Stepwise Substitution in an Antibody Fv Directed at an Acyl Carrier Protein

The target is the acyl carrier protein from Sphingomonadaceae, of which the sequence shown may be a single domain.

Target sequence: MTPADRTRRILREHLGVDAEQLTDDAHLADDLGADSLDPVELALAVEDEFSITVTDDETAACTTVGDWIKLVEGRVG

Starting antibody Fv, VH then VL: VH: EVQLVESGGGLVQPGGSLRLSCAASGFTSSFGLMHWVRQAPGKGLEWVASIFAKISMTYYADSVKGRFTISADTSKNTAYLQMNSLRAEDTAVYYCARSAGRRGFEYWGQGTLVTVSS VL: DIQMTQSPSSLSASVGDRVTITCRASQSINNGLAWYQQKPGKAPKLLIYSASKLASGVPSRFSGSRSGTDFTLTISSLQPEDFATYYCQQRYNGVFTFGQGTKVEIK

In silico complex, binder last:
Amino acid sequence: MTPADRTRRILREHLGVDAEQLTDDAHLADDLGADSLDPVELALAVEDEFSITVTDDETAACTTVGDWIKLVEGRVG
Amino acid sequence: EVQLVESGGGLVQPGGSLRLSCAASGFTSSFGLMHWVRQAPGKGLEWVASIFAKISMTYYADSVKGRFTISADTSKNTAYLQMNSLRAEDTAVYYCARSAGRRGFEYWGQGTLVTVSS
Amino acid sequence: DIQMTQSPSSLSASVGDRVTITCRASQSINNGLAWYQQKPGKAPKLLIYSASKLASGVPSRFSGSRSGTDFTLTISSLQPEDFATYYCQQRYNGVFTFGQGTKVEIK
């Protein structure tokens, strides 16, 4: 699976949403129902899956599905 | 197979202390929340405390704040609940549980009984 | 904090009945609601997560739904093994509150 596919899987499984809802412009909070705990847990899941470090500032900047995908793609090259 | 095993329950006097342990095994992910949930005899479930073990971020129910401390040792895959200033109303079976994301508490231990009585 | 009001406290039903249990959250929790089944002397078992998603290995007669802050667990055709106590649980910003439970008994 591509890094983007793996990232979408993490988001789908973590947020409990359908794959069709995971458009790149979908907002985690507004469109997908994330609360303040979800970004923290998503960052930990992404760090574990890709063996990368995600800072608090980077987590806060990832407000959409596309933001997370771009973060991961920029790190795993 | 995934397993959570609680230990450390027993009889303790009011005002006393007790430390519970929850040993986790068989998990393929190093992330997620560990939880303590208690159930008094004949009563419902009450969430007590949670920890993100990897970053030691903790959450407590109001009923136990200042008296209970949740902690973890990631090298042993073990979570702990330090219970101080125990009261009779703390008498319960204490369950350990684990969750990932919005999937709820998917894994539970068998429970350990704490009795607070003079 | 968020209060969960679960109703009814108990109900009696026959095998084959459709059973409905409700939880109301005192404020929005989005889809952060789970349902659990507990039999005497056993740990709870997850049934439904994210309001409506069926947990692994759970029979399809169980379903969950949401309307605003009102959440419903439905058992479409009650089976003998479904007599148990059911709990809802909210997840919101690091708080994991359970409802008080609903005992389902055989009529």
């Amino acid at each position: 699976m591509t890094p983007a596919d793996r990232t979408r899987r993490i988001l789908r499984e973590h947020l409990g949403v359908d794959a069709e809802q995971l458009t790149d412009d979908a907002h985690l909070a507004d469109d997908l129902g994330a609360d303040s705990l979800d970004p923290v847990e998503l960052a930990l899941a992404v760090e574990d899956e890709f063996s990368i470090t995600v800072t608090d500032d980077e987590t806060a900047a990832c407000t959409t599905v596309g933001d997370w995908i771009k973060l991961v793609e920029g790190r795993v090259g | 197979e995934v397993q959570l095993v609680e230990s450390g329950g027993g009889l303790v006097q009011p005002g006393g202390s007790l430390r519970l342990s929850c040993a986790a095994s068989g998990f393929t992910s190093s992330f997620g929340l560990m939880h303590w949930v208690r159930q008094a005899p004949g009563k419902g479930l009450e969430w007590v405390a949670s920890i993100f073990a990897k970053i030691s971020m903790t959450y407590y129910a109001d009923s136990v704040k200042g008296r209970f401390t949740i902690s973890a040792d990631t090298s042993k895959n073990t979570a702990y609940l330090q219970m101080n200033s125990l009261r009779a109303e703390d008498t319960a079976v204490y369950y350990c549980a684990r969750s990932a994301g919005r999937r709820g508490f998917e894994y539970w231990g068998q429970g350990t009984l704490v009795t607070v009585s003079s | 904090d968020i209060q969960m009001t679960q109703s009814p406290s108990s109900l009696s039903a026959s095998v084959g009945d459709r059973v409905t249990i409700t939880c109301r959250a005192s404020q929005s929790i989005n889809n952060g609601l789970a349902w659990y089944q507990q039999k005497p002397g056993k740990a709870p078992k997850l049934l439904i997560y994210s309001a409506s998603k069926l947990a692994s290995g759970v029979p399809s007669r169980f379903s969950g739904s949401r309307s605003g802050t009102d959440f419903t667990l439905t058992i479409s055709s009650l089976q003998p093994e479904d007599f148990a106590t059911y709990y809802c649980q909210q997840r919101y910003n690091g708080v994991f509150t359970f409802g008080q439970g609903t005992k389902v008994e055989i009529k």

Every statement about binding below rests on computed structures and computed comparisons, not on laboratory measurement. Residues are numbered sequentially along each chain.

1. The first step combined two VH substitutions, S29P in CDR-H1 and F52W in CDR-H2. Once they were introduced, the interaction between this binder and the target was predicted to weaken greatly, so the parent sequence stayed as it was. Phe52 lay against Leu37, Val40, Glu41 and Leu44 on a target helix, and Trp52 touched the same four residues. Ser29 had only grazed target Asp48, and Pro29 lost even that. The contacts do not account for so large a drop, and the pair leaves the responsible residue unidentified.

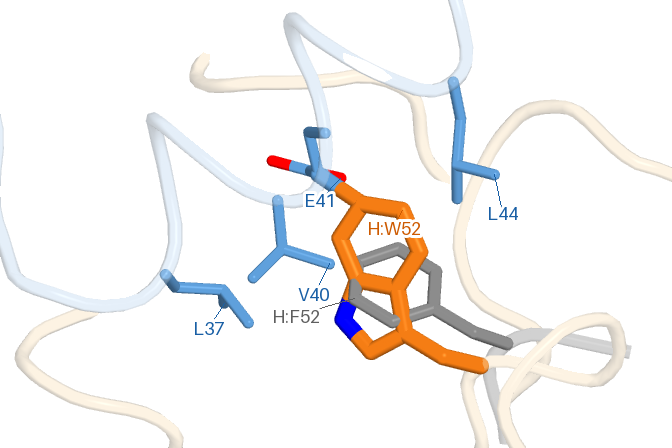
VH F52W, with the old side chain in gray, the new one in orange and target residues Leu37, Val40, Glu41 and Leu44 in blue. In every panel, a dashed line is a polar contact in that particular model; only those that persist from model to model count as bonds in the text.

2. Two further VH substitutions, Y59R in CDR-H2 and R102K in CDR-H3, were tested together on the parent sequence. The pair appeared to impair binding to the target, by prediction, and was not kept. Lys102 reproduced every contact of Arg102: the backbone pairing with target His14, packing on Leu15, a side-chain hydrogen bond to the backbone of Gly33 and a salt bridge with Asp38. Tyr59, in contrast, had rested on target Leu37, and Arg59 made no steady contact. The likelier cause is therefore the loss of an aromatic ring from a greasy contact, although the pair does not prove it.

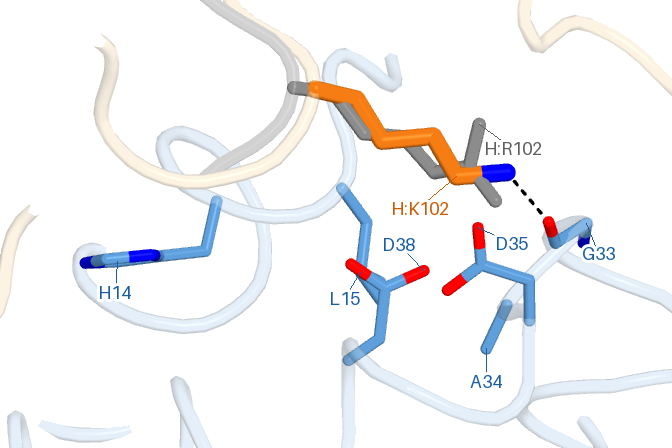
VH R102K, shown with target residues His14, Leu15, Gly33, Ala34, Asp35 and Asp38.

3. The same two VH positions were then changed differently, to Y59I and R102Y. Following these substitutions, this binder was predicted to bind the target much more weakly, and the parent sequence was retained. Ile59 did not reach Leu37. Tyr102 gave up the salt bridge with target Asp38 and the hydrogen bonds to His14 and Gly33, packing instead on Ile10, His14 and Ala45. The whole binder shifted on the target, and VH Ser30 lost its hydrogen bond to Asp48. Tyrosine has no positive charge to offer Asp38, which probably contributed, but the two substitutions cannot be separated.

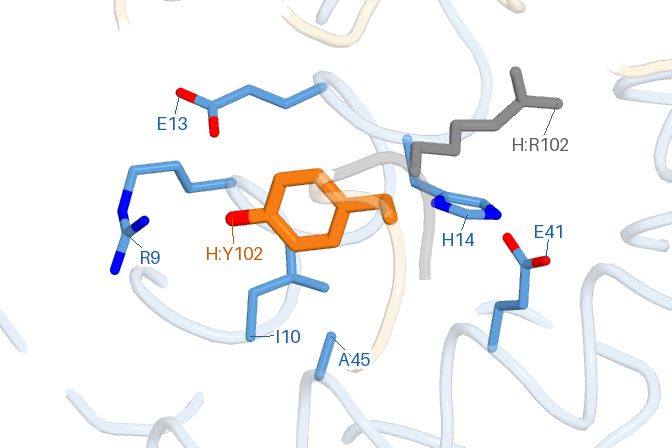
VH R102Y, with the old binder laid onto the new pose and target residues Arg9, Ile10, Glu13, His14, Glu41 and Ala45 drawn.

4. R102Y returned in the next step, this time beside S99N, also in CDR-H3 of VH. The computed verdict was that this pair weakened binding, and neither substitution was adopted. Residue 99 only grazed target Glu41 before and after. Tyr102 kept none of the arginine's contacts and merely brushed Glu13, while the neighboring Gly101 lost its backbone hydrogen bond to Glu41. The missing charge at position 102 is again a plausible reason, with some doubt because Asn99 was present too.

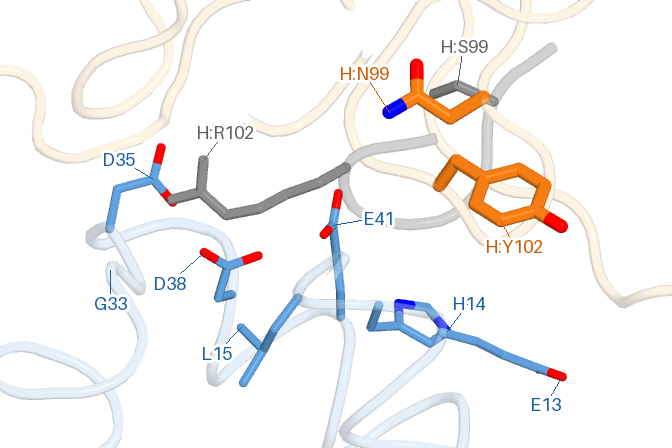
VH R102Y and S99N, shown with target residues Glu13, His14, Leu15, Gly33, Asp35, Asp38 and Glu41.

5. A single substitution, Y59D in CDR-H2 of VH, came next. Once it was introduced, the interaction between this binder and the target was predicted to weaken, and Tyr59 remained in the parent sequence. Asp59 made no steady contact, whereas Tyr59 had packed on target Leu37. Nearby Met57 moved onto Leu37, yet VH Phe31 lost its packing on Ala45 and Asp48. Here the effect belongs to position 59 alone. A small, charged side chain is presumably a poor replacement for an aromatic ring beside leucine.

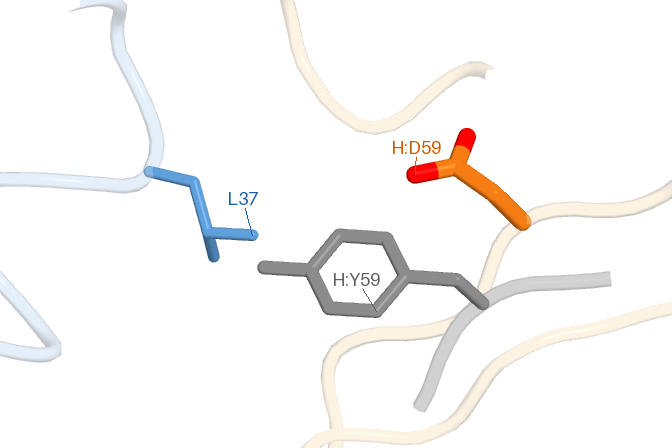
VH Y59D, shown with target residue Leu37.

6. This step paired VH G32K in CDR-H1 with VL N93R in CDR-L3. Together they appeared to impair binding to the target, according to the prediction, and the parent sequence was unchanged. Gly32 had grazed target Glu41, and Lys32 found no steady partner. Asn93 had used its backbone to hydrogen-bond Asp35 and its side chain to hydrogen-bond Ser36. Arg93 kept the backbone bond and packed on Asp35, but the bonds to Ser36 were gone. Their loss may explain the result, though Lys32 could share the blame.

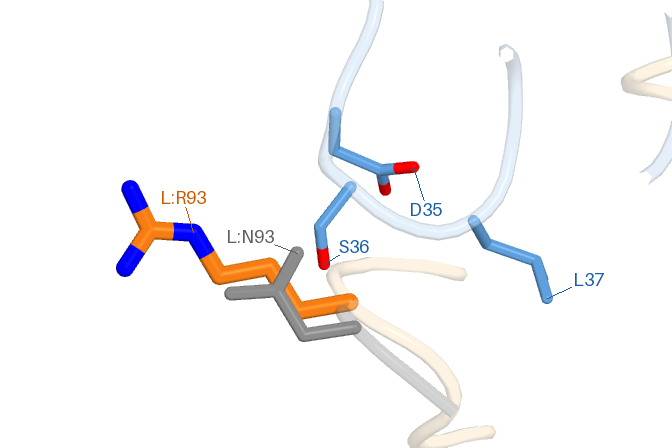
VL N93R, shown with target residues Asp35, Ser36 and Leu37.

7. VH F31Y in CDR-H1 was joined with VL Y92L in CDR-L3. Following these substitutions, this binder was predicted to bind the target more strongly, and both entered the parent sequence. Phe31 had packed on target Leu44, Ala45 and Asp48; Tyr31 kept the first two. Residue 92 grazed Asp35 in either form. The listed contacts thus show no gain that would explain the improvement, and the pair does not reveal which substitution supplied it.

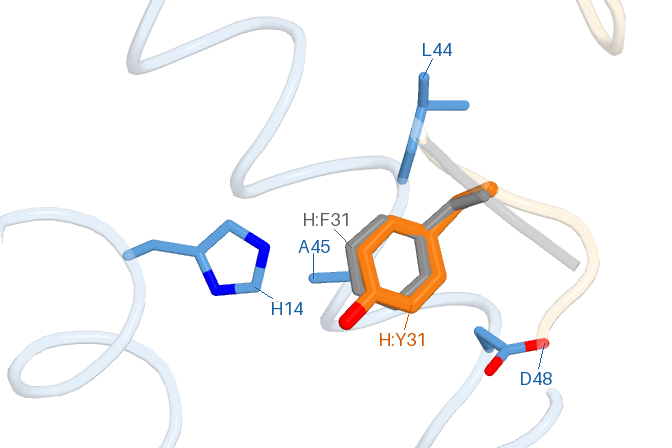
VH F31Y, shown with target residues His14, Leu44, Ala45 and Asp48.

8. With Tyr31 now in place, VH Y31G was tested alongside VL G94K in CDR-L3. The model's estimate was that the pair weakened binding greatly, so both were dropped. Gly31 lost the packing on target Leu44 and Ala45, keeping only a backbone hydrogen bond to Asp48. Lys94 gained packing on Leu37, and VH Lys54 gained a salt bridge with Asp48. These additions evidently did not compensate. Glycine has no side chain with which to cover the helix, a probable but not isolated cause.

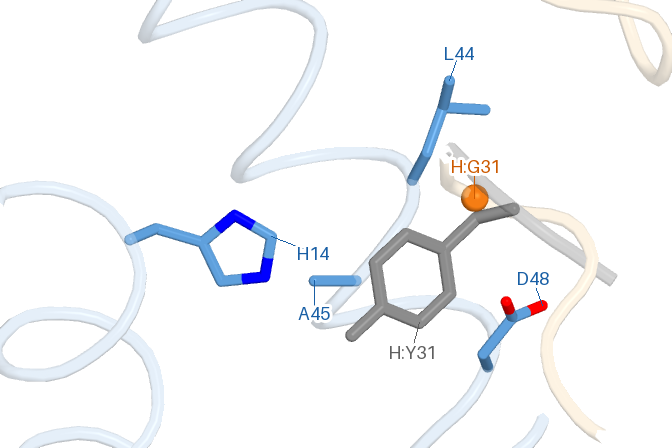
VH Y31G, shown with target residues His14, Leu44, Ala45 and Asp48.

9. The same VH position was next given a larger ring, Y31W, on its own. Once it was introduced, the interaction between this binder and the target was predicted to persist essentially unaltered, and Tyr31 was retained. Trp31 packed on target His14, Leu44, Ala45 and Asp48, and also hydrogen-bonded Asp48. The wider contact brought no predicted benefit, a reminder that more contacts need not mean stronger binding.

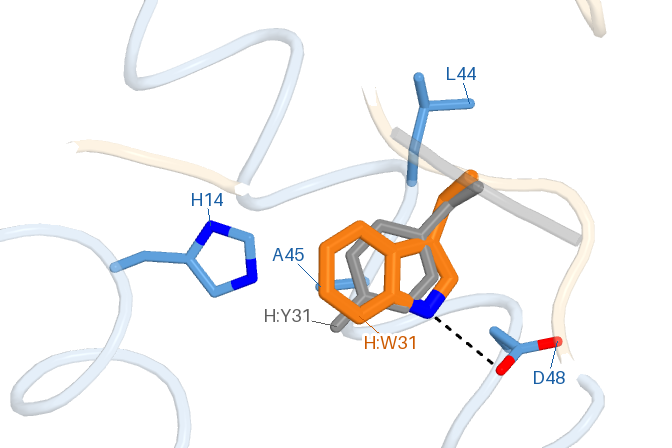
VH Y31W, shown with target residues His14, Leu44, Ala45 and Asp48.

10. In CDR-H3 of VH, A100N was tested alone. It appeared to have almost no effect on binding to the target, as far as the prediction could tell, and Ala100 stayed in the parent sequence. Both residues only grazed target Glu41. With so little contact at stake, a neutral outcome is unsurprising.

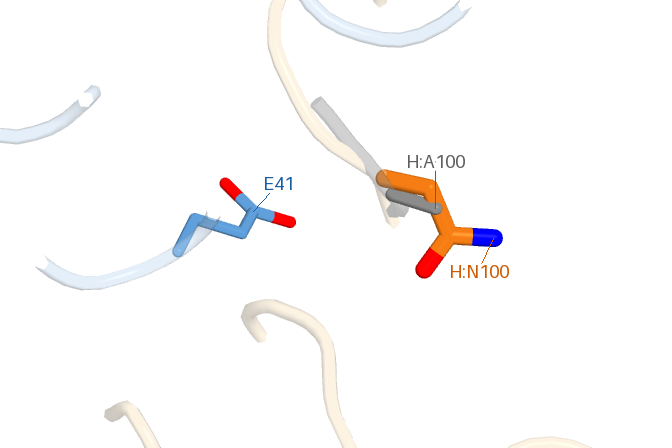
VH A100N, shown with target residue Glu41.

11. VH R102M, again in CDR-H3, was also a single substitution. Following it, this binder was predicted to bind the target more weakly, and Arg102 was kept. Met102 preserved the backbone pairing with target His14 and the packing on Leu15. It lost the salt bridges with Asp35 and Asp38 and the hydrogen bond to the backbone of Gly33. Methionine is of useful length but uncharged, which suggests that the positive charge matters here.

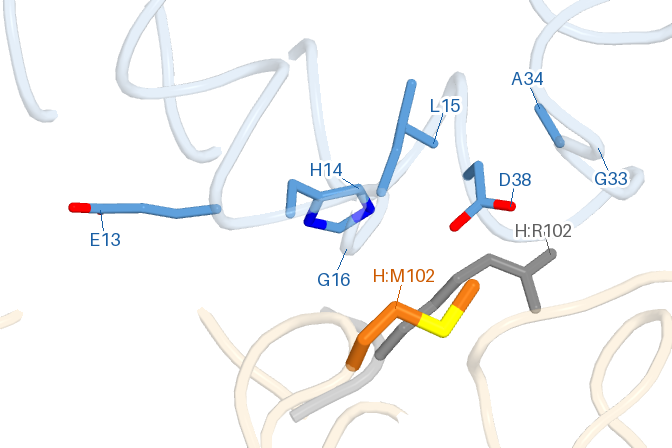
VH R102M, shown with target residues Glu13, His14, Leu15, Gly16, Gly33, Ala34 and Asp38.

12. Two VH substitutions, S29Q in CDR-H1 and S99T in CDR-H3, were made together. The prediction was that they weakened binding, and the parent sequence did not change. Residue 29 grazed target Asp48 and residue 99 grazed Glu41, both before and after. Arg102 even gained packing on His14. The contacts therefore offer no explanation, and the fault cannot be assigned to either residue.

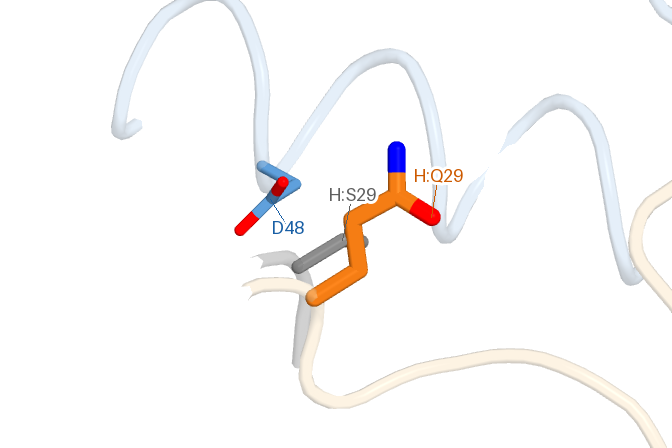
VH S29Q, shown with target residue Asp48.

13. VH position 100 was revisited with A100L, alone. Once it was introduced, the interaction between this binder and the target was predicted to strengthen, and Leu100 joined the parent sequence. Like alanine, leucine only grazed target Glu41. The gain belongs to this substitution, but the contacts do not show its origin.

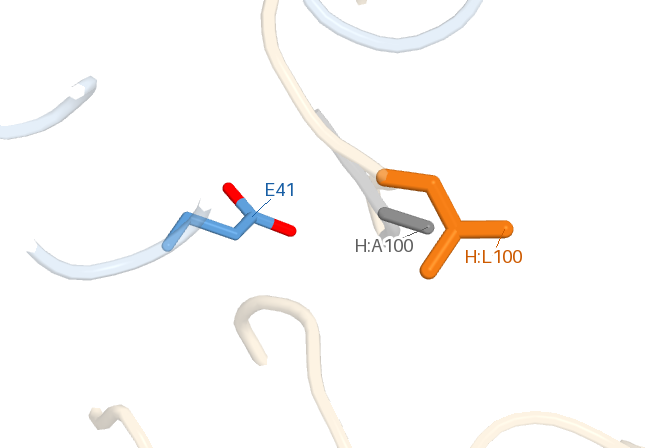
VH A100L, shown with target residue Glu41.

14. VH S30A in CDR-H1 was combined with Y59E in CDR-H2. The pair appeared to impair binding to the target, by computation, and was not carried forward. Ala30 could no longer make the hydrogen bond that Ser30 had formed with target Asp48, and Glu59 lost the packing on Leu37. New salt bridges, from VH Lys54 to Glu47 and from VL Arg91 to Glu41, did not rescue the design. The loss at position 59 matches step 5, while the share due to Ala30 remains unknown.

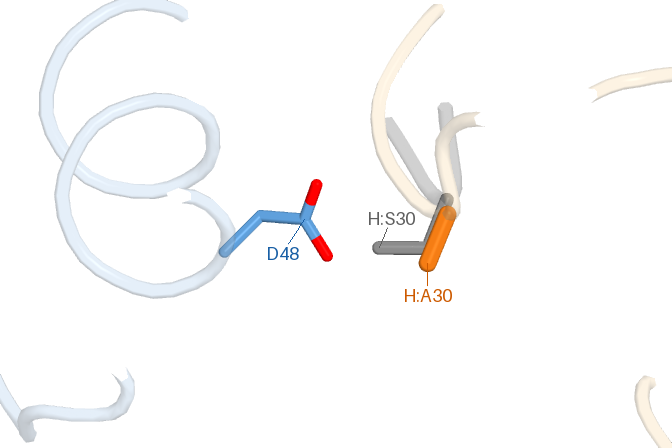
VH S30A, shown with target residue Asp48.

15. VH S99K in CDR-H3 was introduced with VL L92F in CDR-L3. Following these substitutions, this binder was predicted to bind the target much more weakly, and both were rejected. Lys99 formed a salt bridge with target Glu41, where Ser99 had only grazed it, and Phe92 grazed Asp35 much as Leu92 had. VH Tyr31 lost its packing on Glu41. That small loss hardly explains the size of the drop, so the cause stays open.

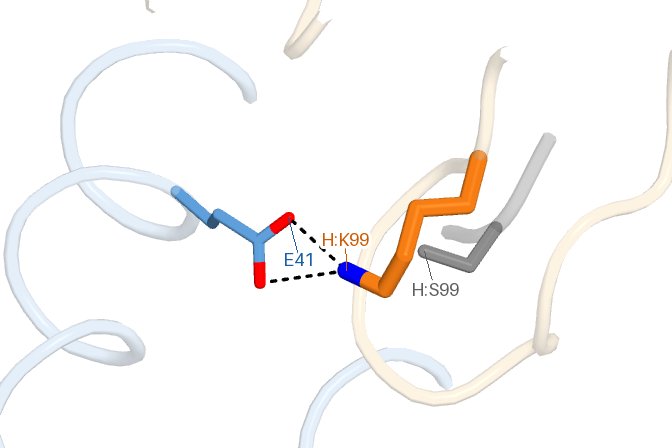
VH S99K, shown with target residue Glu41.

16. VH F52L in CDR-H2 was paired with R102K in CDR-H3. The computed judgment was that the pair strengthened binding, and both were taken into the parent sequence. Leu52 packed on target Leu44 instead of Leu37, Val40 and Glu41. Lys102 kept the salt bridge with Asp38 and the hydrogen bonds to His14 and Gly33, but not the arginine's salt bridge with Asp35. Elsewhere, VH Arg103 packed on Glu13, and VL Asn31 hydrogen-bonded the backbones of Leu15 and Gly16. These new contacts may account for the gain, though neither substitution can be credited separately.

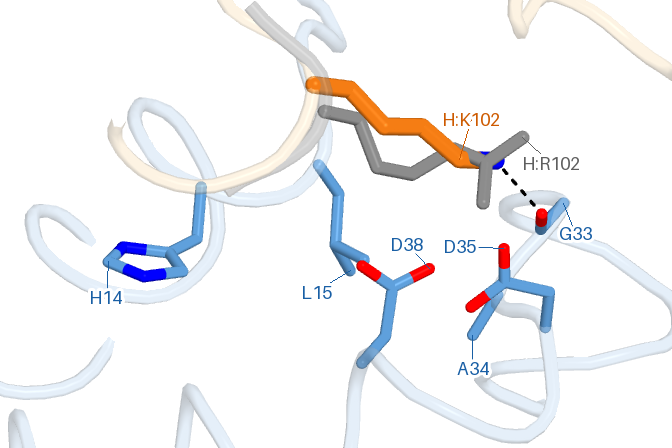
VH R102K, shown with target residues His14, Leu15, Gly33, Ala34, Asp35 and Asp38.

The last parent sequence was the best design overall, predicted to bind far more strongly than the starting Fv. It carries F31Y, F52L, A100L and R102K in VH and Y92L in VL.

Final antibody Fv, VH then VL: VH: EVQLVESGGGLVQPGGSLRLSCAASGFTSSYGLMHWVRQAPGKGLEWVASILAKISMTYYADSVKGRFTISADTSKNTAYLQMNSLRAEDTAVYYCARSLGKRGFEYWGQGTLVTVSS VL: DIQMTQSPSSLSASVGDRVTITCRASQSINNGLAWYQQKPGKAPKLLIYSASKLASGVPSRFSGSRSGTDFTLTISSLQPEDFATYYCQQRLNGVFTFGQGTKVEIK

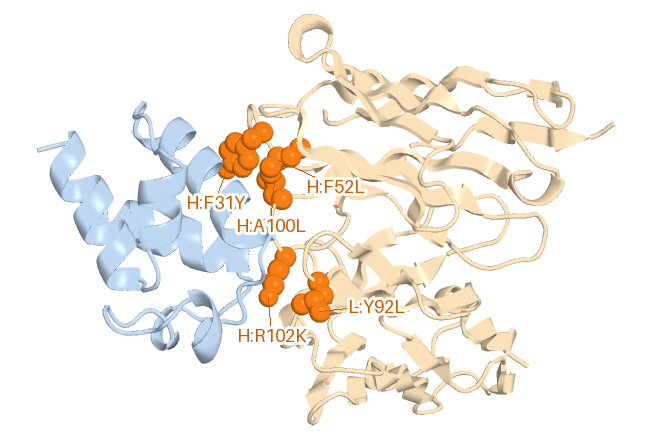
The whole final complex, with the target in pale blue, the binder in pale orange and the side chains that differ from the start as orange spheres.

For this target, the predictions favor a binder that matches a largely acidic surface with a few greasy patches. VH position 102 should carry a positive charge to meet Asp38: arginine and lysine both served, methionine alone was worse, and tyrosine was worse in both pairs that contained it. VH position 59 should remain tyrosine, packed on Leu37. Aspartate alone weakened predicted binding, and arginine, isoleucine and glutamate each appeared in weakened pairs.

VH position 31 favors an aromatic ring over Leu44 and Ala45. Tyrosine and tryptophan were equivalent, whereas glycine fared badly, though in a pair. At VH position 52, leucine belonged to a successful pair and tryptophan to a poor one, so leucine is a reasonable but unproven choice. Leucine is also favored at VH position 100, for reasons the contacts do not show.

Asn93 of VL, bonded to Ser36, and Ser30 of VH, bonded to Asp48, are best kept, although their replacements were tested only in pairs. The same caution applies to VH Ser29 and Ser99, where every pair that changed them did worse. VL Lys53 and Arg91, which form salt bridges with the target's acidic residues, were never varied and are sensibly left alone. Finally, an added contact or salt bridge should not be taken as proof of tighter binding, since several weaker designs gained them.